The target is a bacterial AcrR family transcriptional regulator.

Target sequence: MRADAKRNVDAVLEAAKTAFTMTGVHTPVREIAAMAGVGTGTLYRHFPLRADLVSAVFRRELDACAEAAAALASTYEPIEALERWLAHYVELLSTKRGLITAMHSDAPTYESLTECFQDPLRPALRLLLDNASRAGLIRPDVETDDLLQGVAALCLLNTAQTQRMVALLVAGLRNAPPGPPSTATRPGR

Starting minibinder sequence: SDEEKEEYVRRLLKLLVRLIKDGNEYAFEVLEALLEQSRAKDSRFSRRIVTMAEAVKRRVFSSR

Here is the predicted structure of the unmutated complex.
């Protein structure tokens, strides 16, 4: 791909993301093109259908979410990195649902946004879970798919409490902190 | 589809059962919140979730 064509695609996707956030997925193509500094013909050449633009924006957000895990792992303590990453994942799932709904669940959009979207997220979550378990902070037997799909289930209920429920779920994964000296030891812990 | 959504909920419940059986009160709080939210909605999917979560709750408490 020529460098100027790649810069045009990047500019269009950034403008589209901004427009979708501010005014919605049905923002006129001419406004997106103007925001991106490209002609409408250039935009249509890269994204012939609105669904193509929507899918490309979501793919960019998906990849950013997957890539964020390493940065979070290097910046924050393991539990905080995990919690921050799961907040990004919840936001990604909300974006996905919003895009599907705004496109009236048309088949091209639904299929593009749902097909294998968790694949790049598995190694991202695995990194964060392994960091936390090697530090002794969470149980070592958490499967990535159980957590990815479990959080997705919480998001499907689409409640104001989703982030709180995710925080409670993460708290449920934690090992008990060392307590003061005690003669009482719970069985099975 | 509802079948895919149901599979996600089944995975969540599987994880919660494991955590609750290990004595984790946070996981029980998630299960209760899931039930409360699902009971507040009036859809076939929400009713299915209530059925599944209630069965899990009964299983966990019957082992006490």
């Amino acid at each position: 791909m020529r460098a100027d064509a790649k810069r045009n695609v990047d500019a269009v996707l950034e403008a589209a993301k901004t427009a979708f956030t501010m005014t919605g997925v049905h923002t006129p193509v001419r406004e997106i093109a103007a925001m991106a500094g490209v002609g409408t013909g250039t935009l249509y050449r890269h994204f012939p259908l609105r669904a193509d633009l929507v899918s490309a924006v979501f793919r960019r957000e998906l990849d950013a979410c997957a890539e964020a895990a390493a940065a979070l792992a290097s910046t924050y303590e393991p539990i905080e990195a995990l919690e921050r990453w799961l907040a990004h994942y919840v936001e990604l799932l909300s974006t996905k649902r919003g895009l599907i709904t705004a496109m009236h669940s048309d088949a091209p959009t639904y299929e593009s946004l749902t097909e294998c979207f968790q694949d790049p997220l598995r190694p991202a979550l695995r990194l964060l879970l392994d960091n936390a378990s090697r530090a002794g902070l969470i149980r070592p037997d958490v499967e990535t798919d159980d957590l990815l799909q479990g959080v997705a289930a919480l998001c499907l209920l689409n409640t104001a409490q989703t982030q709180r429920m995710v925080a409670l779920l993460v708290a449920g994964l934690r090992n008990a902190p060392p307590g003061p000296p005690s003669t009482a030891t719970r069985p099975g812990r | 589809s509802d079948e895919e959504k149901e599979e996600y909920v089944r995975r969540l419940l599987k994880l919660l059962v494991r955590l609750i059986k290990d004595g984790n009160e946070y996981a029980f709080e998630v299960l209760e919140a899931l039930l409360e939210q699902s009971r507040a909605k009036d859809s076939r999917f929400s009713r299915r979730i209530v059925t599944m979560a209630e069965a899990v709750k009964r299983r966990v408490f019957s082992s006490r």

Every structure and binding outcome here comes from prediction, and none has been measured.

The first trial makes Arg11Met in the binder's first helix. This variant should bind the target far less tightly than the baseline, meaning the best design so far, here the starting sequence. Arg11 forms a salt bridge with the target's Asp146, and both hydrogen-bonds to and lies against the target's Gln149. Methionine is long enough to keep touching Gln149, but it has no charge and no hydrogen-bond donor, so both polar interactions disappear.

Elsewhere, the binder's Arg18 takes up a salt bridge with Asp146 and its Leu15 reaches the target's Leu147, yet these do not make up the loss. The likely lesson is that this polar patch needs arginine's charged tip as well as its length. Arg11 stays.

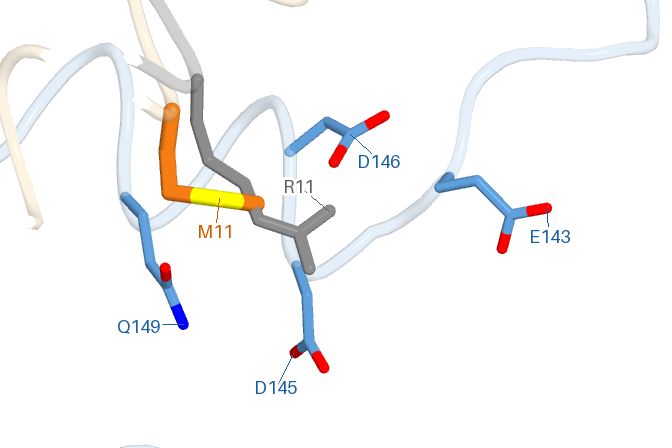
Arg11Met near the target's Asp146 and Gln149, with the old side chain in gray, the new one in orange and target residues in blue. Throughout, dashed lines are the polar contacts of just the one model drawn; the text counts only contacts that most of the models share.

The second trial evaluates Leu34Ile, in the binder's second helix, and the mutation is predicted to hurt binding. Leu34 rests against the target's Leu157. Isoleucine keeps that contact and adds the target's Met165, while the binder's Arg18 again pairs with Asp146. However, the binder's Lys41 loses its hydrogen bond to the backbone of Leu157, and the binder's Arg44 comes close to the target's Arg97, a pairing of like charges.

Leucine and isoleucine have the same atoms, but isoleucine branches right beside the backbone. That shape may seat the helix differently, at a cost to interactions farther along the chain. The baseline keeps its leucine.

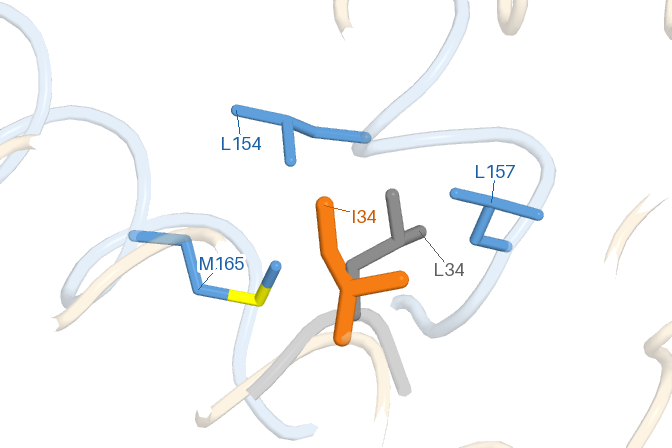
Leu34Ile with the target's Leu154, Leu157 and Met165.

The third trial builds Val30Met from the baseline, one turn earlier in the same helix, and the variant is expected to be the weaker binder. Val30 touches the target's Leu168. The longer methionine reaches Leu154, Met165 and Leu169 as well, and the bridge from the binder's Arg18 to Asp146 appears once more.

These additions look favorable, so the contacts alone do not explain the result. Methionine may crowd a space that valine already fits, or pay a price for holding its flexible chain still. Touching more of the target does not guarantee a better design, and Val30 is retained.

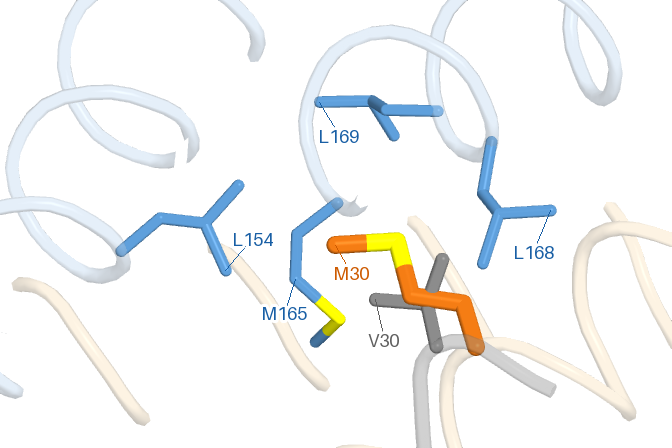
Val30Met among the target's Leu154, Met165, Leu168 and Leu169.

With Leu34Phe, the fourth trial, the predicted affinity of the binder for the target rises. Phenylalanine lies against the target's Leu157, just as leucine does, and the new contacts turn up at other binder positions. Leu15 meets the target's Leu147, Gln37 meets Leu157, and Phe45, in the third helix, meets Leu156.

A broad, flat ring suits a hydrophobic surface, and it plausibly helps the surrounding helices settle against the target. Compare isoleucine at the same position: all three side chains are nonpolar, so size and shape seem to decide the matter. Phe34 is carried forward into the new baseline.

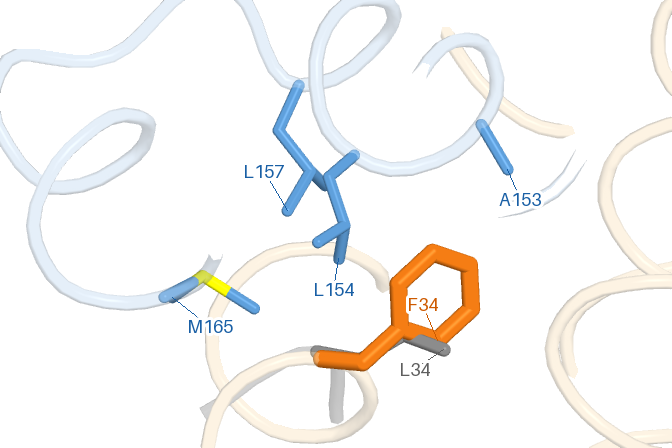
Leu34Phe with the target's Ala153, Leu154, Leu157 and Met165.

When Ser38Ala is applied in the fifth trial, one turn past Phe34 in the binder's second helix, binding to the target should strengthen. Serine only grazes the target's Leu157, whereas alanine sits firmly against it. The binder's Phe34 now also engages Ala153, Leu154 and Met165 on the target. Some contacts are given up: the binder's Gln37 and Phe45 leave Leu157, and its Leu19 leaves Gly172.

Serine's hydroxyl finds no hydrogen-bond partner in a leucine side chain, while alanine offers a small nonpolar surface and favors a helix. Removing the hydroxyl probably lets this stretch fit more snugly, bringing the ring of Phe34 into the hydrophobic patch. The baseline now carries both Phe34 and Ala38.

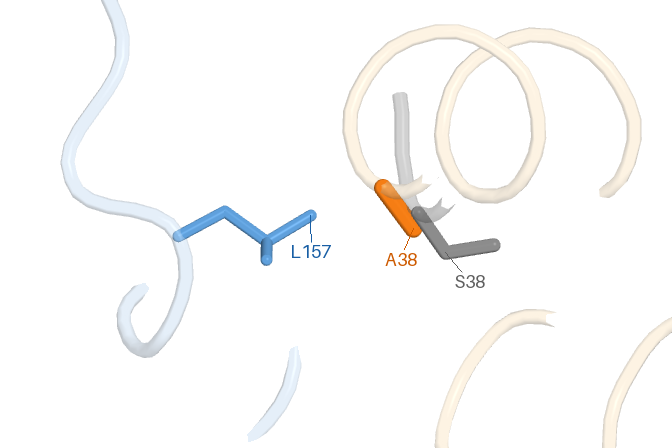
Ser38Ala beside the target's Leu157.

The sixth trial makes Glu4Gly, near the start of the binder's first helix, and the variant should bind about as well as the baseline. Glu4 hydrogen-bonds to the target's Tyr110 in the starting design, but in the present baseline it only brushes that residue. Glycine has no side chain and makes no lasting contact. So marginal an interaction apparently contributes little, and any cost of placing flexible glycine in a helix does not show. The baseline keeps Glu4.

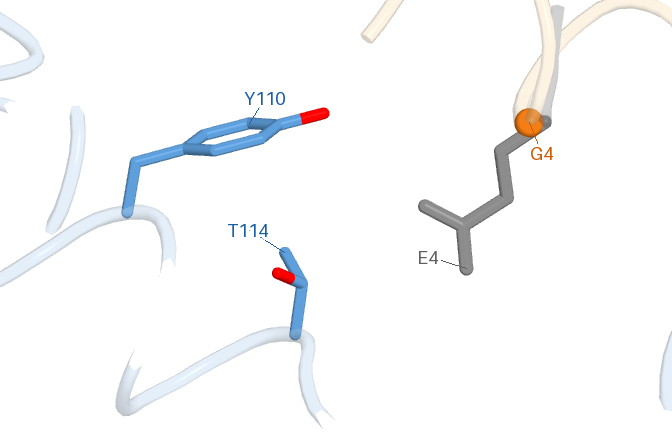
Glu4Gly near the target's Tyr110 and Thr114.

The seventh trial evaluates Phe61Leu, in the binder's third helix, which neither helps nor hurts predicted binding to any clear degree. Phe61 has no stable contact with the target, and leucine makes only a glancing one with Arg189, the target's last residue. A light touch between a nonpolar side chain and a charged chain end is unlikely to add much. The mutation is not adopted.

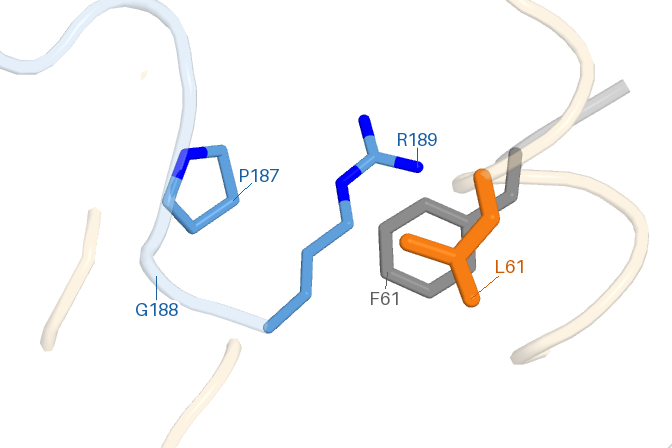
Phe61Leu near the target's Pro187, Gly188 and Arg189.

The eighth trial builds Tyr26Leu, early in the binder's second helix, and the variant is modelled as neither appreciably stronger nor weaker. Tyrosine covers the target's Ala171 and Gly172, and leucine covers the same pair. These small residues present a shallow surface, which seems to need neither an aromatic ring nor a hydroxyl from its partner. Tyr26 remains in the baseline.

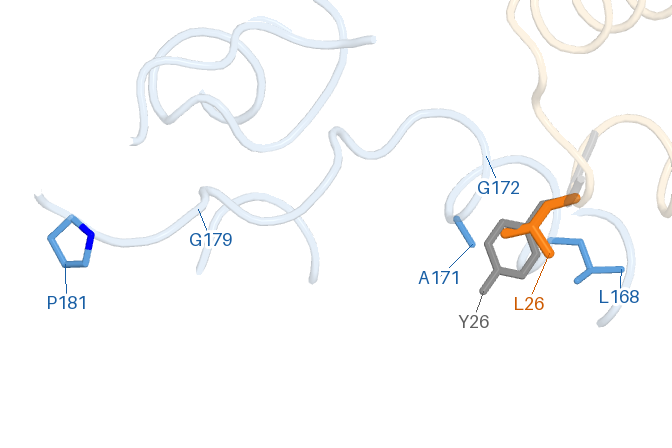
Tyr26Leu with the target's Leu168, Ala171 and Gly172.

With Glu25Ile, the ninth trial, the computed affinity stays about where it was. Although this binder position adjoins Tyr26, neither glutamate nor isoleucine holds a contact with the target. Neighbors in a helix point roughly a hundred degrees apart, so one can lie in the interface while the next misses it. Added hydrophobicity presumably earns nothing without a surface to bury it against, and Glu25 stays.

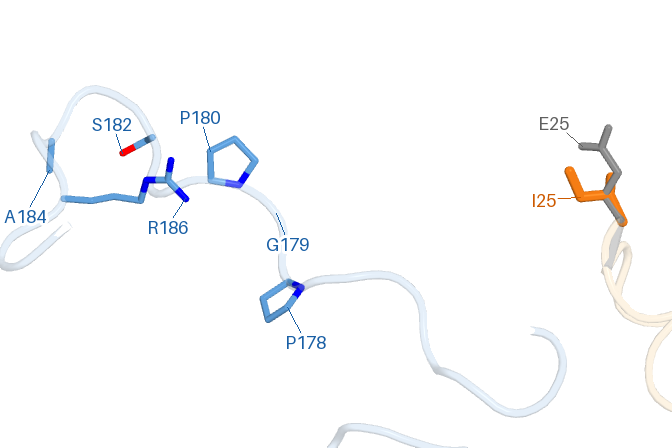
Glu25Ile near the target's Pro178, Pro180, Ser182 and Arg186.

When Leu19Met is applied in the tenth trial, late in the binder's first helix, binding should persist essentially unchanged. Leu19 lies against the target's Arg139 and Leu173. Methionine keeps Leu173, gives up Arg139 and picks up Leu169 and Gly172. This looks like an even exchange between nonpolar side chains of similar volume, suggesting that the site accepts some variation in shape. The baseline retains Leu19.

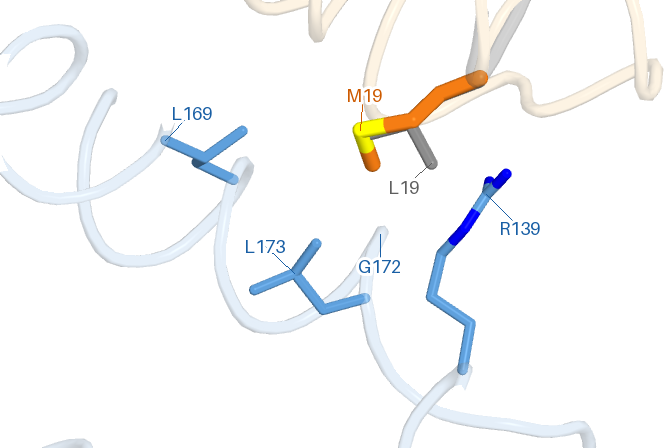
Leu19Met among the target's Arg139, Leu169, Gly172 and Leu173.

The eleventh trial makes Phe28Ser in the binder's second helix, and the variant should hold the target about as tightly as the baseline does. Replacing a large ring with a small polar group is a drastic change, but neither side chain engages the target consistently. Contrast Phe34 in the same helix: the value of a ring appears to depend on what it faces. The result does not establish whether Phe28 matters to the binder's own stability, and the residue is kept.

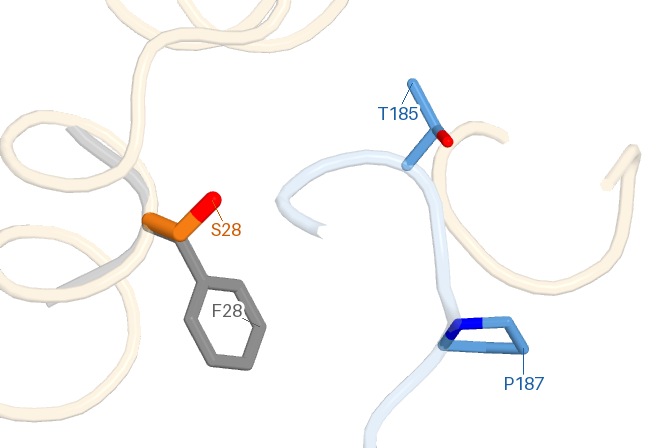
Phe28Ser near the target's Thr185 and Pro187.

The twelfth trial evaluates Phe61Pro, which is predicted to do binding no real good or harm. Like phenylalanine, proline forms no persistent contact with the target from this position. Proline lacks the backbone hydrogen that a helix uses for bonding and often disrupts one, but here it sits almost at the end of the binder, where fraying probably leaves the interface undisturbed. The baseline is unchanged.

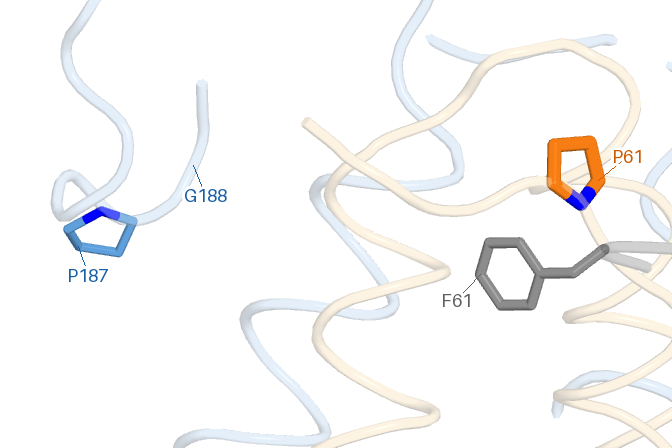
Phe61Pro near the target's Pro187 and Gly188.

The thirteenth trial builds Phe61Glu from the baseline, and this variant is expected to be roughly its equal as a binder. Glutamate finds no regular partner on the target either. Elsewhere, the binder's Gln37 gains a contact with the target's Met165, without evident benefit. Aromatic, aliphatic, helix-breaking and acidic residues all fare alike at position 61, which suggests that it lies outside the working interface. Phe61 stays.

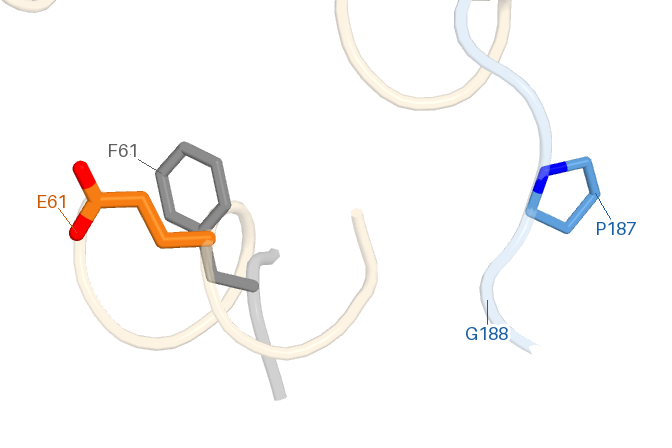
Glu61 in place of Phe61, near the target's Pro187 and Gly188.

With Glu25Asp, the fourteenth trial, the modelled affinity holds about level. Aspartate keeps the negative charge on a side chain one carbon shorter, and like glutamate it has no enduring contact with the target. Taken with the isoleucine variant, this implies that neither charge nor reach matters much at this binder position. The mutation is not carried forward.

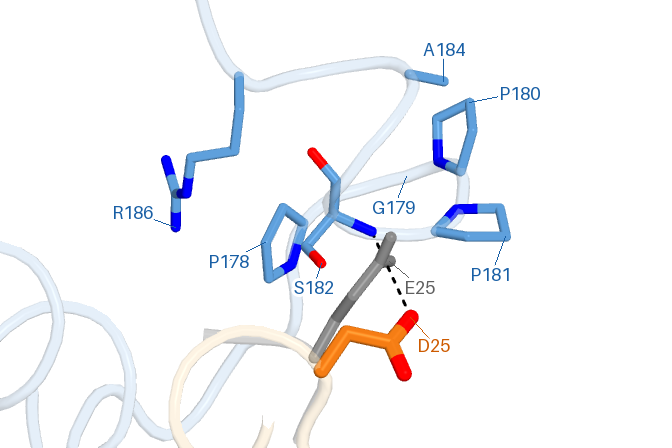
Glu25Asp near the target's Pro178, Pro180, Pro181 and Arg186.

When Tyr26Arg is applied in the fifteenth trial, the binder's grip on the target should remain much the same. Arginine preserves the contacts with the target's Ala171 and Gly172 and adds Leu168, while the binder's Leu15 gains a contact with Leu169. Arginine forms no salt bridge here, so its hydrocarbon stem probably does the job that tyrosine and leucine also do. The extra contacts bring no clear predicted gain, and Tyr26 is kept.

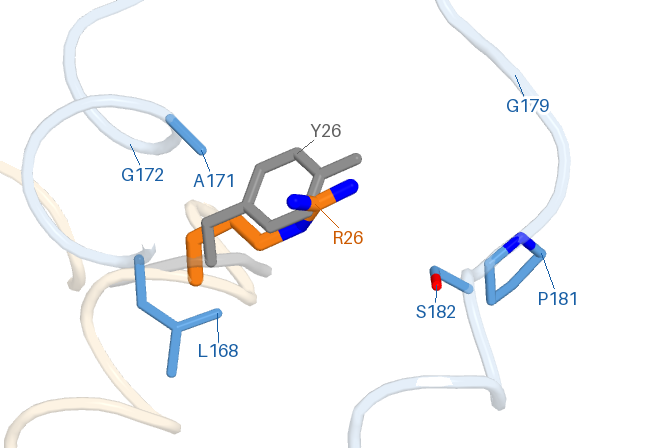
Tyr26Arg with the target's Leu168, Ala171 and Gly172.

The sixteenth trial makes Glu4Ser, and the variant should bind with about the same strength as the baseline. The faint contact between glutamate and the target's Tyr110 is lost. Serine could in principle hydrogen-bond to a tyrosine, but it is short and establishes no dependable contact. This agrees with the glycine variant in suggesting that the side chain at position 4 is dispensable for binding. The baseline stands.

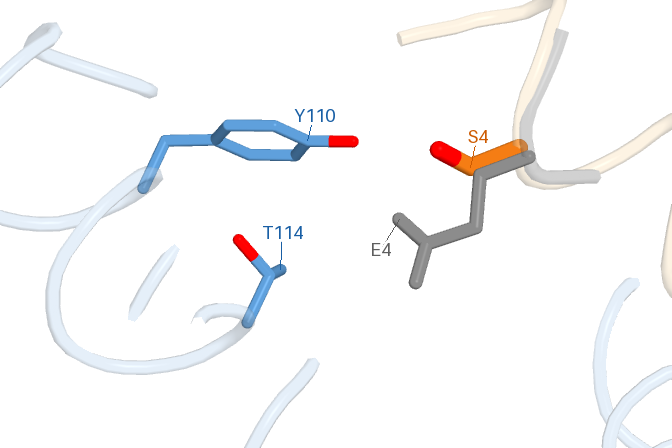
Glu4Ser near the target's Tyr110 and Thr114.

The seventeenth trial evaluates Gly23Asn, in the loop joining the binder's first two helices, and finds no clear effect on predicted binding. Neither residue stays in touch with the target. Asparagine can adopt many of the turn conformations that glycine favors, so the loop plausibly keeps its shape. Gly23 is retained.

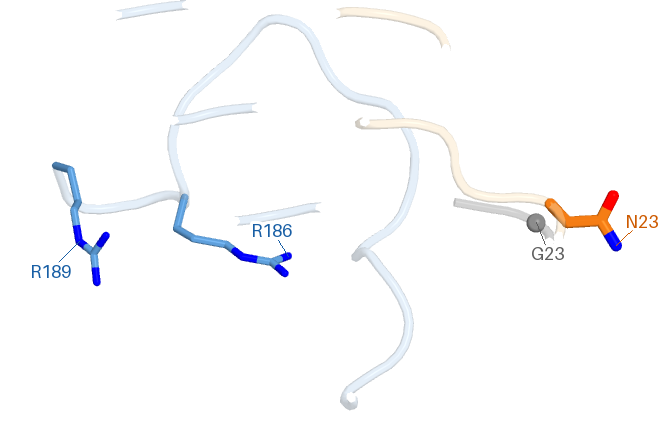
Gly23Asn near the target's Arg186 and Arg189.

The best design overall is the starting binder with Leu34Phe and Ser38Ala. It is predicted to bind far better than the start, and its interface is modelled with confidence.

Final sequence: SDEEKEEYVRRLLKLLVRLIKDGNEYAFEVLEAFLEQARAKDSRFSRRIVTMAEAVKRRVFSSR

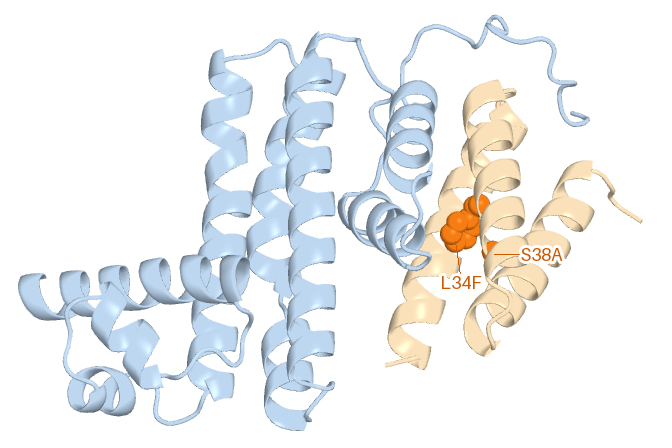
The whole final complex, with the target in pale blue, the binder in pale orange and the side chains that differ from the start as orange spheres.

For this target, the predictions favor a closely fitted hydrophobic center. Binder position 34 does best with phenylalanine, set against the target's Ala153, Leu154, Leu157 and Met165. Position 38 prefers small, nonpolar alanine to serine beside Leu157, and position 30 prefers compact valine to methionine beside Leu168 and Leu169. The binder's Tyr8, Leu12, Ala33, Phe45 and Ile49 extend this nonpolar surface, although no trial tests them.

Around that center, the predictions favor keeping the polar anchors, above all the binder's Arg11, paired with the target's Asp146 and Gln149. The final model also has salt bridges from the binder's Arg18 and Asp22 to the target's Asp141 and Arg139, respectively, and a hydrogen bond from the binder's Lys41 to the backbone of Leu157, all at positions left unmutated. Position 19 accepts leucine or methionine, and position 26 accepts tyrosine, leucine or arginine, each with enough hydrocarbon to cover Ala171 and Gly172.

The changes to avoid, as predicted, are trading Arg11 for a nonpolar residue such as methionine, placing isoleucine at 34 and lengthening 30 to methionine. Positions 4, 23, 25, 28 and 61 have little or no contact with the target, and the mutations tried there offer no expected gain.